# Side-chain changes in a nanobody against a Thermoactinomyces NUMOD4 domain

The binding site on this NUMOD4 domain-containing protein from Thermoactinomyces mixes positive charge with exposed hydrophobic surface. Arginines lie among isoleucines and leucines on strands and their connecting loops, so a binder must cover nonpolar patches while accommodating charged groups that are costly to remove from water.

Target sequence: MIDRQLLERWEPVKGYEGLYSISNYGRIRREQRVIINIRGNRQVIPEKILRPYYRRGWGKQITLRDRNGKVRTHLVDVLYRKHF

Starting nanobody (VHH, 126 residues): QVQLQESGGGLVAAGGSLRLSCAASGNIDDDYIVGWYRQAPGKERELVASILAGEAANYADSVKGRFTISRDNAKNTVYLAMASLKPEDTAVYYCAAVDIDLLPWNGLGESSYDYWGQGTQVTVSS

Backbone model:
Amino acid sequence: MIDRQLLERWEPVKGYEGLYSISNYGRIRREQRVIINIRGNRQVIPEKILRPYYRRGWGKQITLRDRNGKVRTHLVDVLYRKHF
Amino acid sequence: QVQLQESGGGLVAAGGSLRLSCAASGNIDDDYIVGWYRQAPGKERELVASILAGEAANYADSVKGRFTISRDNAKNTVYLAMASLKPEDTAVYYCAAVDIDLLPWNGLGESSYDYWGQGTQVTVSS
């Protein structure tokens, strides 16, 4: 049960620390980071609230990449329950 | 899934111009980095230009001032305008894309791009 009148708070997504966070409102955020491109230039990738997609009959889904480069699709409700 | 298809290559005289197109199937929008790479025979594939919406484009030193990368989100297409072409620009040109929501942790290099086109040949005659 989510009370939308509570202040939004964020937790690192387990297994994705420093990369993605999830809030008590069920939102998922890409964290800001600085990357160095192949030419050696600094590029800031800003934080952003990610847009989940819907699959009929399954609810909201989100795809994340971990530090090992592995791409996995998560059900947002399942991910939420792991943190709240 | 994103599929990329390059077009606009061909044979051109030195000093001439070409415009390459990278058309995408599937949604590439402001959340993708799109890059153009090229590979001449016997050489390693090298970055030519890259673009991310809201940022200045990046160019290899060898093409800066001669090439311009641009994006048309309505057409789901990225362009490489090539001017003042030289014989050393002869190569197969590839477009590549990666979703910035899924960027690898270790930075942006050739291996960071998840989607690649088949390539288009550019041949610059002397």

All structures and binding effects described here are computed and would need confirmation by experiment. Residues are numbered sequentially along each chain, without an antibody numbering scheme.

The starting binder engages mainly through its third binding loop, CDR3, with further contacts from its Asp31 in CDR1 and its framework residues Leu47 and Asp61. Each mutant is built on and compared with the reference, the best design up to that point. Changes carry forward only when a mutant becomes the reference.

## I100L

With I100L, the binder is predicted to bind the target more tightly. In CDR3, Ile100 rests against target Arg30, whereas leucine keeps that contact and also reaches target Ile45. Moving the side-chain branch outward probably improves the nonpolar fit. The salt bridge from binder Asp61 to target Arg39 is lost, but this mutant becomes the reference.

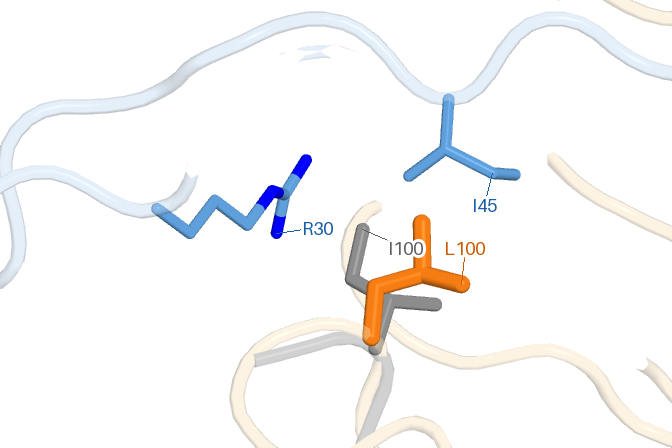
I100L beside target Arg30 and Ile45, with the old side chain in gray, the new one in orange and target residues in blue. Only one of the repeated predictions is pictured each time, with dashes for its possible hydrogen bonds; the text follows the consensus of the predictions, so the two can differ.

## L100S, L103R and D114Y

The binder with L100S, L103R and D114Y is a far weaker predicted hit than the reference. In the reference CDR3, Leu100 contacts target Arg30 and Ile45, Leu103 lies against target Arg33 and Ile35, and Asp114 pairs with target Arg65. The mutant cannot be placed reliably. Losing nonpolar surface and an acid while adding an arginine plausibly suits this basic site poorly.

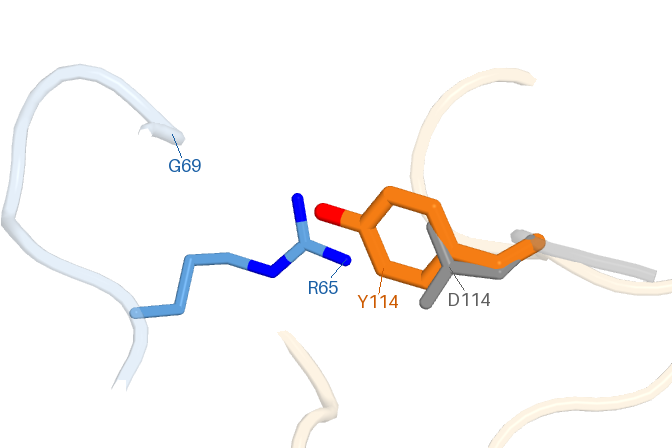
D114Y near target Arg65 and Gly69, with the mutant overlaid on the reference pose.

## L108V

For L108V, the computed call is no appreciable difference. Both leucine and the shorter valine contact target Ile35 from CDR3, which suggests some latitude in size here. Binder Asp61 regains its salt bridge to target Arg39 without evident net benefit, and the reference keeps Leu108.

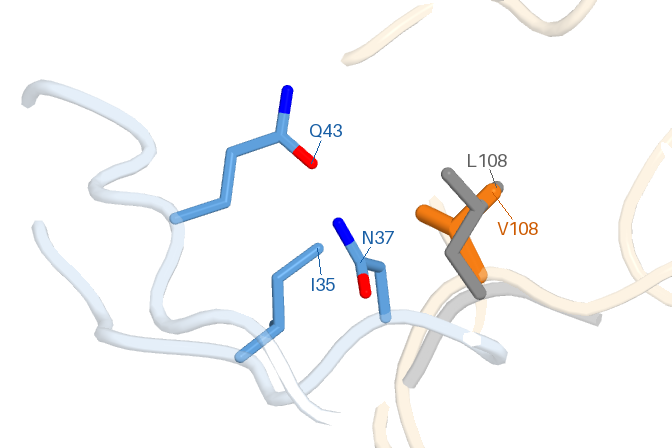
L108V with target Ile35, Asn37 and Gln43.

## L102D, L103G and L108K

Judged against the reference, L102D, L103G and L108K confer greatly diminished predicted binding. Binder Leu102 normally sits against target Thr63, Leu64 and Arg65, while binder Leu103 and Leu108 cover target Ile35. No dependable binding mode emerges without these leucines. Charged residues and glycine probably cannot replace their packing, even with an acid introduced near an arginine.

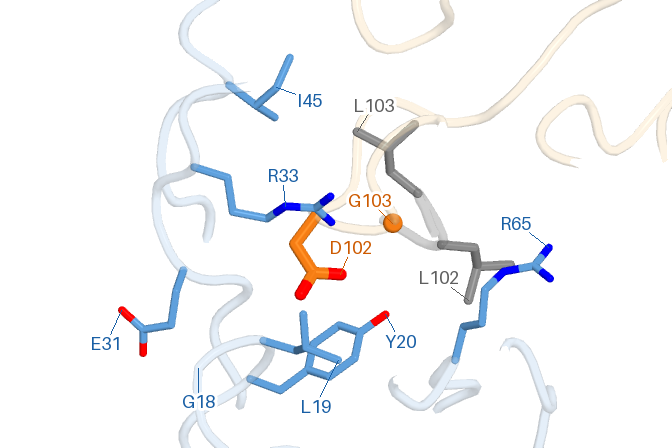
L102D and L103G overlaid on the reference pose, near target Leu19, Tyr20, Arg33, Ile45 and Arg65.

## L102K, W105Y and L108I

With L102K, W105Y and L108I, the binder is expected to bind far less tightly. In the reference, Leu102 meets target Thr63 through Arg65, Trp105 contacts target Leu19 and Arg67, and Leu108 contacts target Ile35. The mutant's placement is uncertain. Lysine beside target Arg65 is the likeliest chemical conflict, although the changes are not separated here.

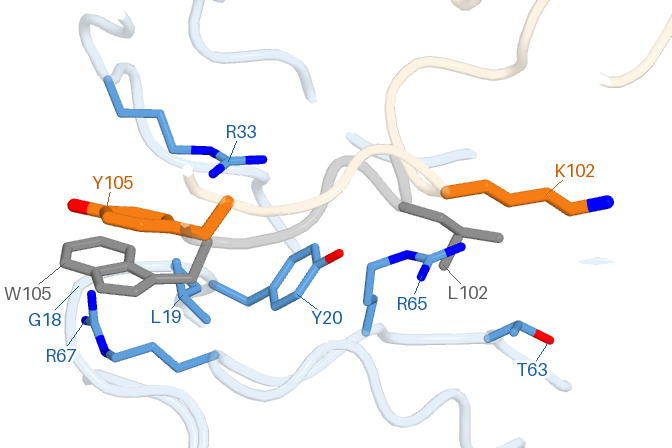
W105Y and L102K among target Leu19, Tyr20, Arg33, Thr63, Arg65 and Arg67.

## D30N, A53L and G107I

The binder with D30N, A53L and G107I is a far stronger predicted hit and becomes the reference. In CDR2, Leu53 reaches target Pro46, where alanine has no stable contact. Asn30 in CDR1 only grazes target Lys48, and Ile107 in CDR3 trades glycine's faint contacts with target Arg33 and Ile35 for an equally marginal one with Ile36.

Elsewhere, binder Asn106 gains a hydrogen bond to target Arg33, binder Pro104 meets target Asp66, and binder Asp61 pairs with target Arg39. Binder Leu100 leaves target Arg30, and binder Trp105 leaves target Leu19 and Arg67. The gain may reflect both added packing and a repositioned CDR3, but no single change can be credited.

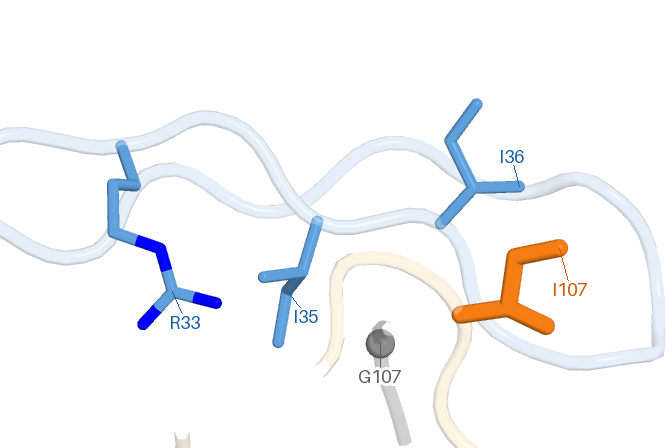
G107I with target Arg33, Ile35 and Ile36.

## P104L, N106Y and D114S

For P104L, N106Y and D114S, the computed call is much worse. In the reference, Pro104 lies against target Arg65 and Asp66, Asn106 hydrogen-bonds to target Arg33 and the backbone of Ile36, and Asp114 pairs with target Arg65. The mutant has no reliable pose, perhaps because it gives up proline's rigidity along with polar partners for the arginines.

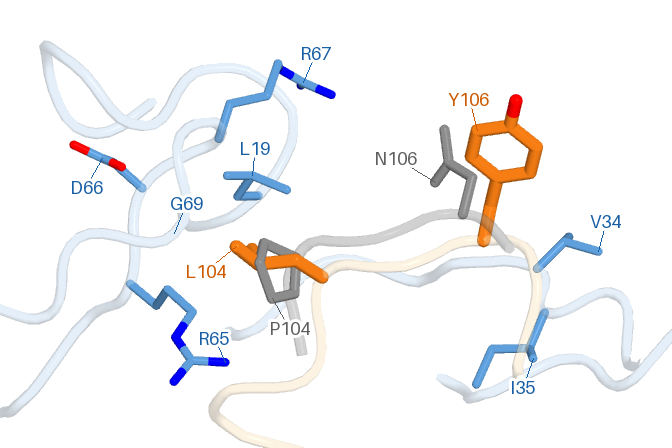
P104L and N106Y near target Val34, Ile35, Arg65, Asp66 and Arg67.

## W105Y

Judged against the reference, W105Y confers essentially no change in predicted binding. Tyrosine loses tryptophan's contact with target Gly69 but preserves the backbone hydrogen bond to target Arg33. The larger ring therefore seems dispensable in this context. The reference retains Trp105.

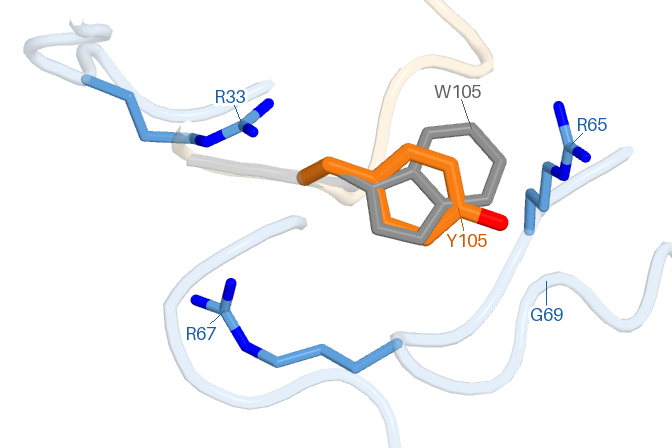
W105Y with target Arg33, Arg65, Arg67 and Gly69.

## D101W

With D101W, the binder is predicted to bind much less tightly. Asp101 in CDR3 forms salt bridges with target Arg30 and Lys48, touches target Leu50 and hydrogen-bonds through its backbone to target Tyr20. Tryptophan leaves no credible bound arrangement. This single change isolates the position's importance, with lost charge pairing and excess bulk both plausible causes.

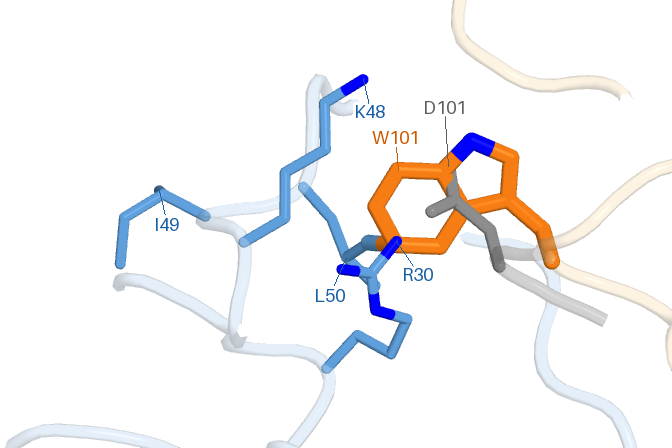
D101W with target Arg30, Lys48, Ile49 and Leu50.

## L53Y, L102N and P104G

The binder with L53Y, L102N and P104G is a much weaker modelled hit than the reference. Tyr53 fails to hold target Pro46. Asn102 keeps the backbone hydrogen bond to target Arg65 but loses leucine's packing, and Gly104 only skims the surface around target Arg65 and Asp66. A new contact between binder Leu103 and target Ile35 apparently cannot compensate.

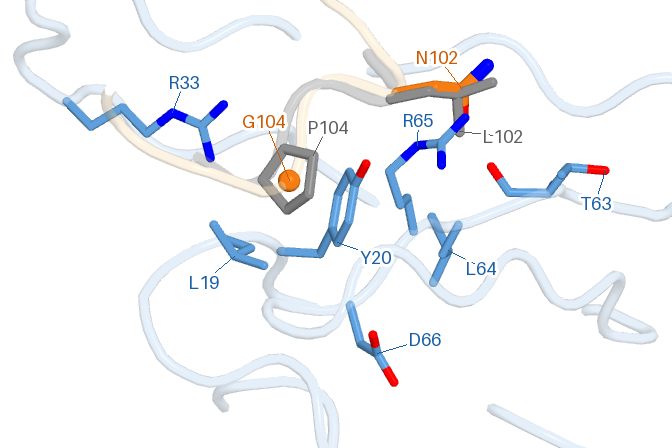
P104G and L102N near target Leu19, Thr63, Leu64, Arg65 and Asp66.

## Y59S, L100Y and D101N

For Y59S, L100Y and D101N, the predicted call is far worse. Binder Tyr59 in CDR2 has only a marginal contact with target Arg39 to lose, whereas binder Leu100 rests on target Ile45. Asn101 keeps aspartate's size but cannot form its salt bridges to target Arg30 and Lys48. That may explain why no trustworthy complex emerges, though the bulkier Tyr100 could contribute.

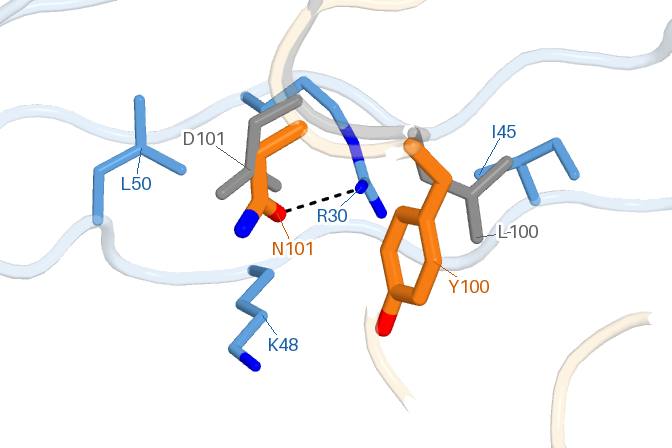
D101N and L100Y with target Arg30, Ile45, Lys48 and Leu50.

## A57N, Y59F and L108I

Judged against the reference, A57N, Y59F and L108I confer improved predicted binding, and all are carried forward. In CDR2, Asn57 settles against target Asn41, where alanine only brushes target Asn37 and Gln43, and Phe59 stays at the fringe of target Arg39. Ile108 loses leucine's contact with target Asn37 but keeps target Ile35 and the backbone pairing with Ile36 and Ile38.

Binder Leu47 now contacts and hydrogen-bonds to target Arg39, which loses its salt bridge to binder Asp61. Binder Asn58 gains contact with target Asn37, while binder Pro104 loses a backbone hydrogen bond to target Arg33. A closer fit around CDR2 and the framework may underlie the joint gain.

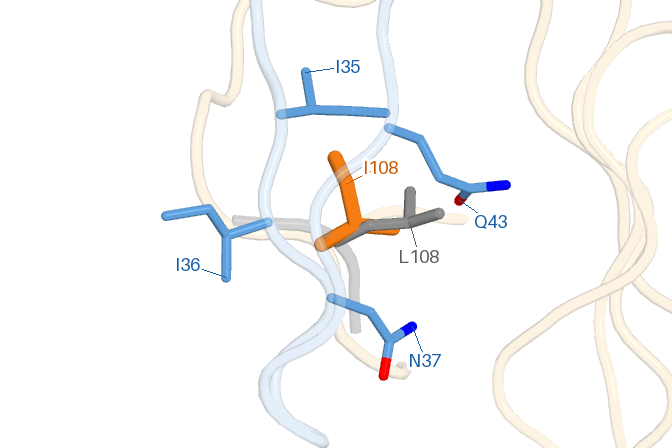
L108I with target Ile35, Ile36, Asn37 and Gln43.

## N57H

With N57H, the binder is expected to bind about as tightly as the reference. Histidine lies against target Gln43 instead of Asn41, apparently an even exchange of one polar neighbor for another. Asn57 stays in the reference.

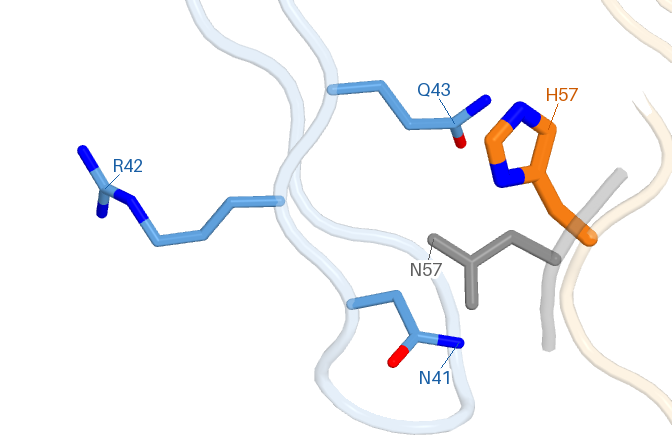
N57H with target Asn41, Arg42 and Gln43.

## L53Y, N58F and L100M

The binder with L53Y, N58F and L100M is a far weaker computed hit. Tyr53 and Met100 preserve contact with target Pro46 and Ile45, respectively. Phe58 lies against target Asn37 and Arg39 but lacks asparagine's hydrogen bonds to target Arg39 and Asn41, which also lose binder Leu47 and Asn57. Disrupting this network probably outweighs new CDR3 contacts with target Leu19 and Arg67.

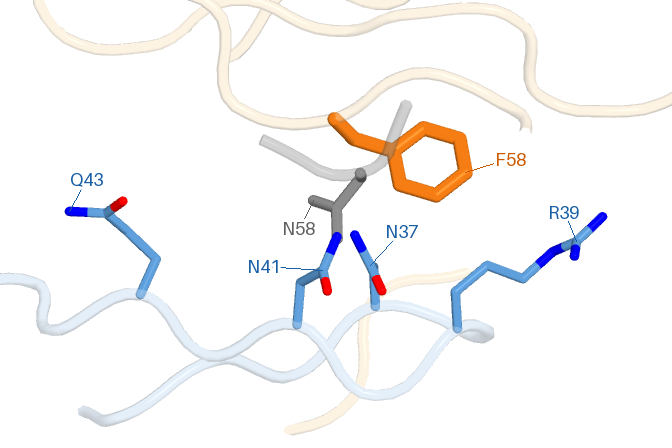
N58F with target Asn37, Arg39, Asn41 and Gln43.

## D31Y, F59Q and P104T

For D31Y, F59Q and P104T, the modelled call is much worse. Tyr31 forfeits the CDR1 salt bridges to target Arg30 and Lys48, while Gln59 remains peripheral to target Arg39. Thr104 keeps target Arg65 and adds Leu19, but loses Asp66 and the backbone hydrogen bond to Arg67. Binder Leu47 and Leu53 also disengage, suggesting a broadly loosened interface.

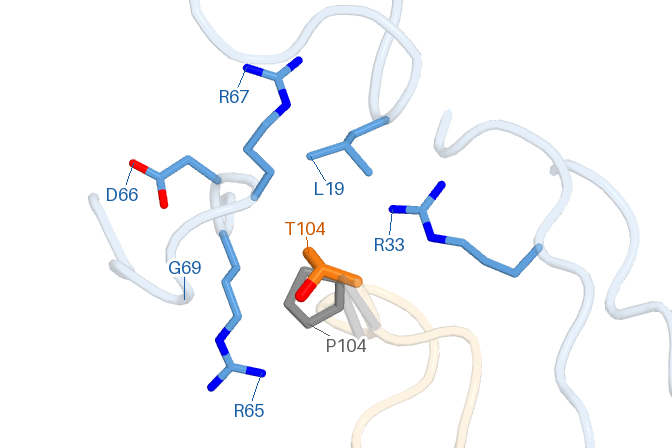
P104T among target Leu19, Arg33, Arg65, Asp66 and Arg67.

## P104D, N106V and I107N

Judged against the reference, P104D, N106V and I107N confer sharply diminished predicted binding. Asp104 only grazes target Arg65 and Gly69, and Val106 loses the hydrogen bonds to target Arg33, Arg67 and Ile36. Asn107 sits more firmly against target Ile36, but CDR2 releases target Asn41. Despite some new packing elsewhere, the CDR3 tip seems to lose its fit.

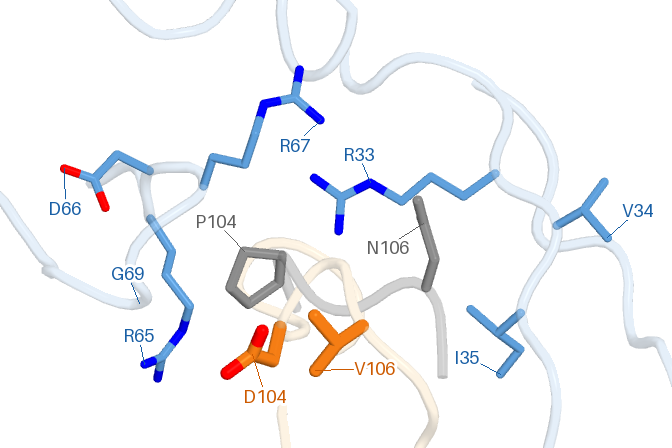
P104D and N106V near target Arg33, Ile35, Arg65, Arg67 and Gly69.

## D101E, L102I and P104L

With D101E, L102I and P104L, the binder is predicted to bind far less tightly. The original residues span the target from Arg30 and Lys48 to Thr63 through Arg67, and the mutant cannot be positioned with confidence. Glutamate preserves charge and isoleucine preserves hydrophobicity, so exact length and branching may matter, but losing binder Pro104 could also account for the result.

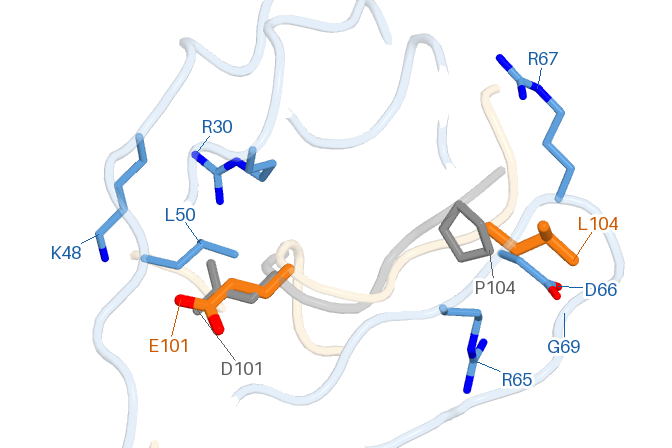
P104L and D101E with target Arg30, Lys48, Leu50, Arg65, Asp66 and Arg67.

## N106E

The binder with N106E is a predicted hit comparable to the reference. Glutamate retains the backbone pairing with target Ile36 and replaces hydrogen bonds to target Arg33 and Arg67 with a salt bridge to Arg67. Binder Pro104 loses its own bond to that arginine. These exchanges appear to cancel, and Asn106 is kept.

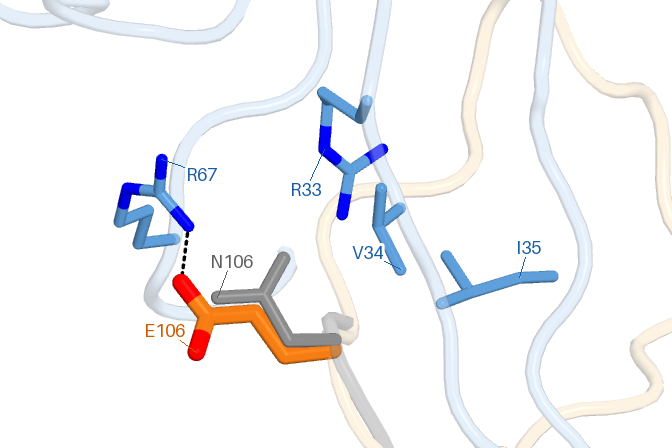
N106E with target Arg33, Val34, Ile35 and Arg67.

## L52Y, F59T and P104L

For L52Y, F59T and P104L, the computed call is far worse. In CDR2, Tyr52 adds target Ile35 and Ile45 to leucine's contact with Gln43, and Thr59 remains marginal. Leu104 contacts target Leu19, Arg65 and Arg67 but loses Asp66 and the backbone hydrogen bond to Arg67. Binder Leu47 shifts from target Arg39 to Ile38, binder Asn57 releases target Asn41, and binder Lys64 approaches the like charge of target Arg39. The extra packing seems insufficient to offset these disturbances.

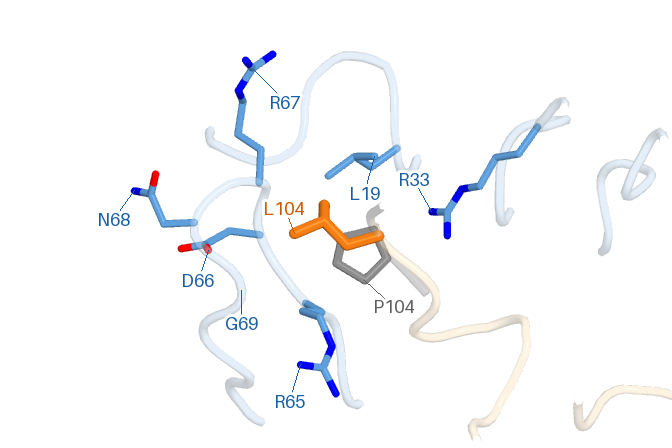
P104L among target Leu19, Arg33, Arg65, Asp66 and Arg67.

## Final design and preferences of the site

The best design overall carries D30N, A53L, A57N, Y59F, I100L, G107I and L108I. It is predicted to bind far better than the starting nanobody, and its interface is modelled with confidence.

Final sequence: QVQLQESGGGLVAAGGSLRLSCAASGNIDNDYIVGWYRQAPGKERELVASILLGEANNFADSVKGRFTISRDNAKNTVYLAMASLKPEDTAVYYCAAVDLDLLPWNIIGESSYDYWGQGTQVTVSS

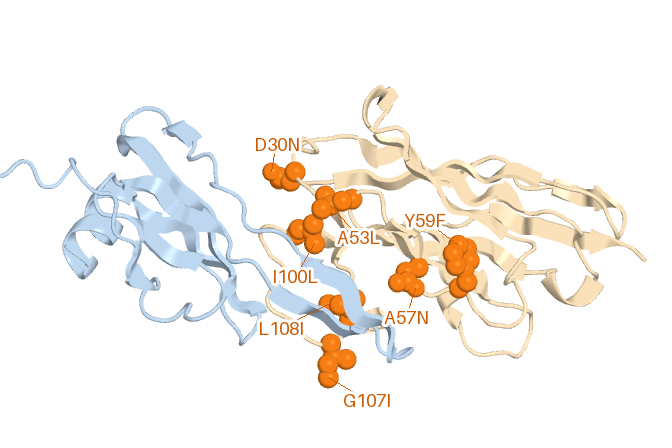
The final complex, with the target in pale blue, the binder in pale orange and side chains that differ from the start as orange spheres.

The predictions favor acids placed against the target's basic residues: binder Asp31 and Asp101 at target Arg30 and Lys48, and binder Asp114 at target Arg65. Of these, only Asp101 is tested by a single change. Around them, the models favor aliphatic side chains, with binder Leu100 on target Ile45, Leu102 on target Thr63 through Arg65, Leu53 on target Pro46, and a branched residue at 108 on target Ile35.

The favored interface also keeps binder Pro104, the backbone pairing of binder positions 106 and 108 with the target's Ile36 to Ile38 segment, and binder Leu47 and Asn58 around target Arg39. Tyrosine at binder position 105, histidine at 57, glutamate at 106 and valine at 108 are each tolerated without predicted gain.

The predictions argue against removing the interface acids, putting polar or charged residues in place of the CDR3 leucines, replacing Pro104, or adding aromatic bulk at binder positions 52, 53 and 58, although most of this evidence comes from combined changes.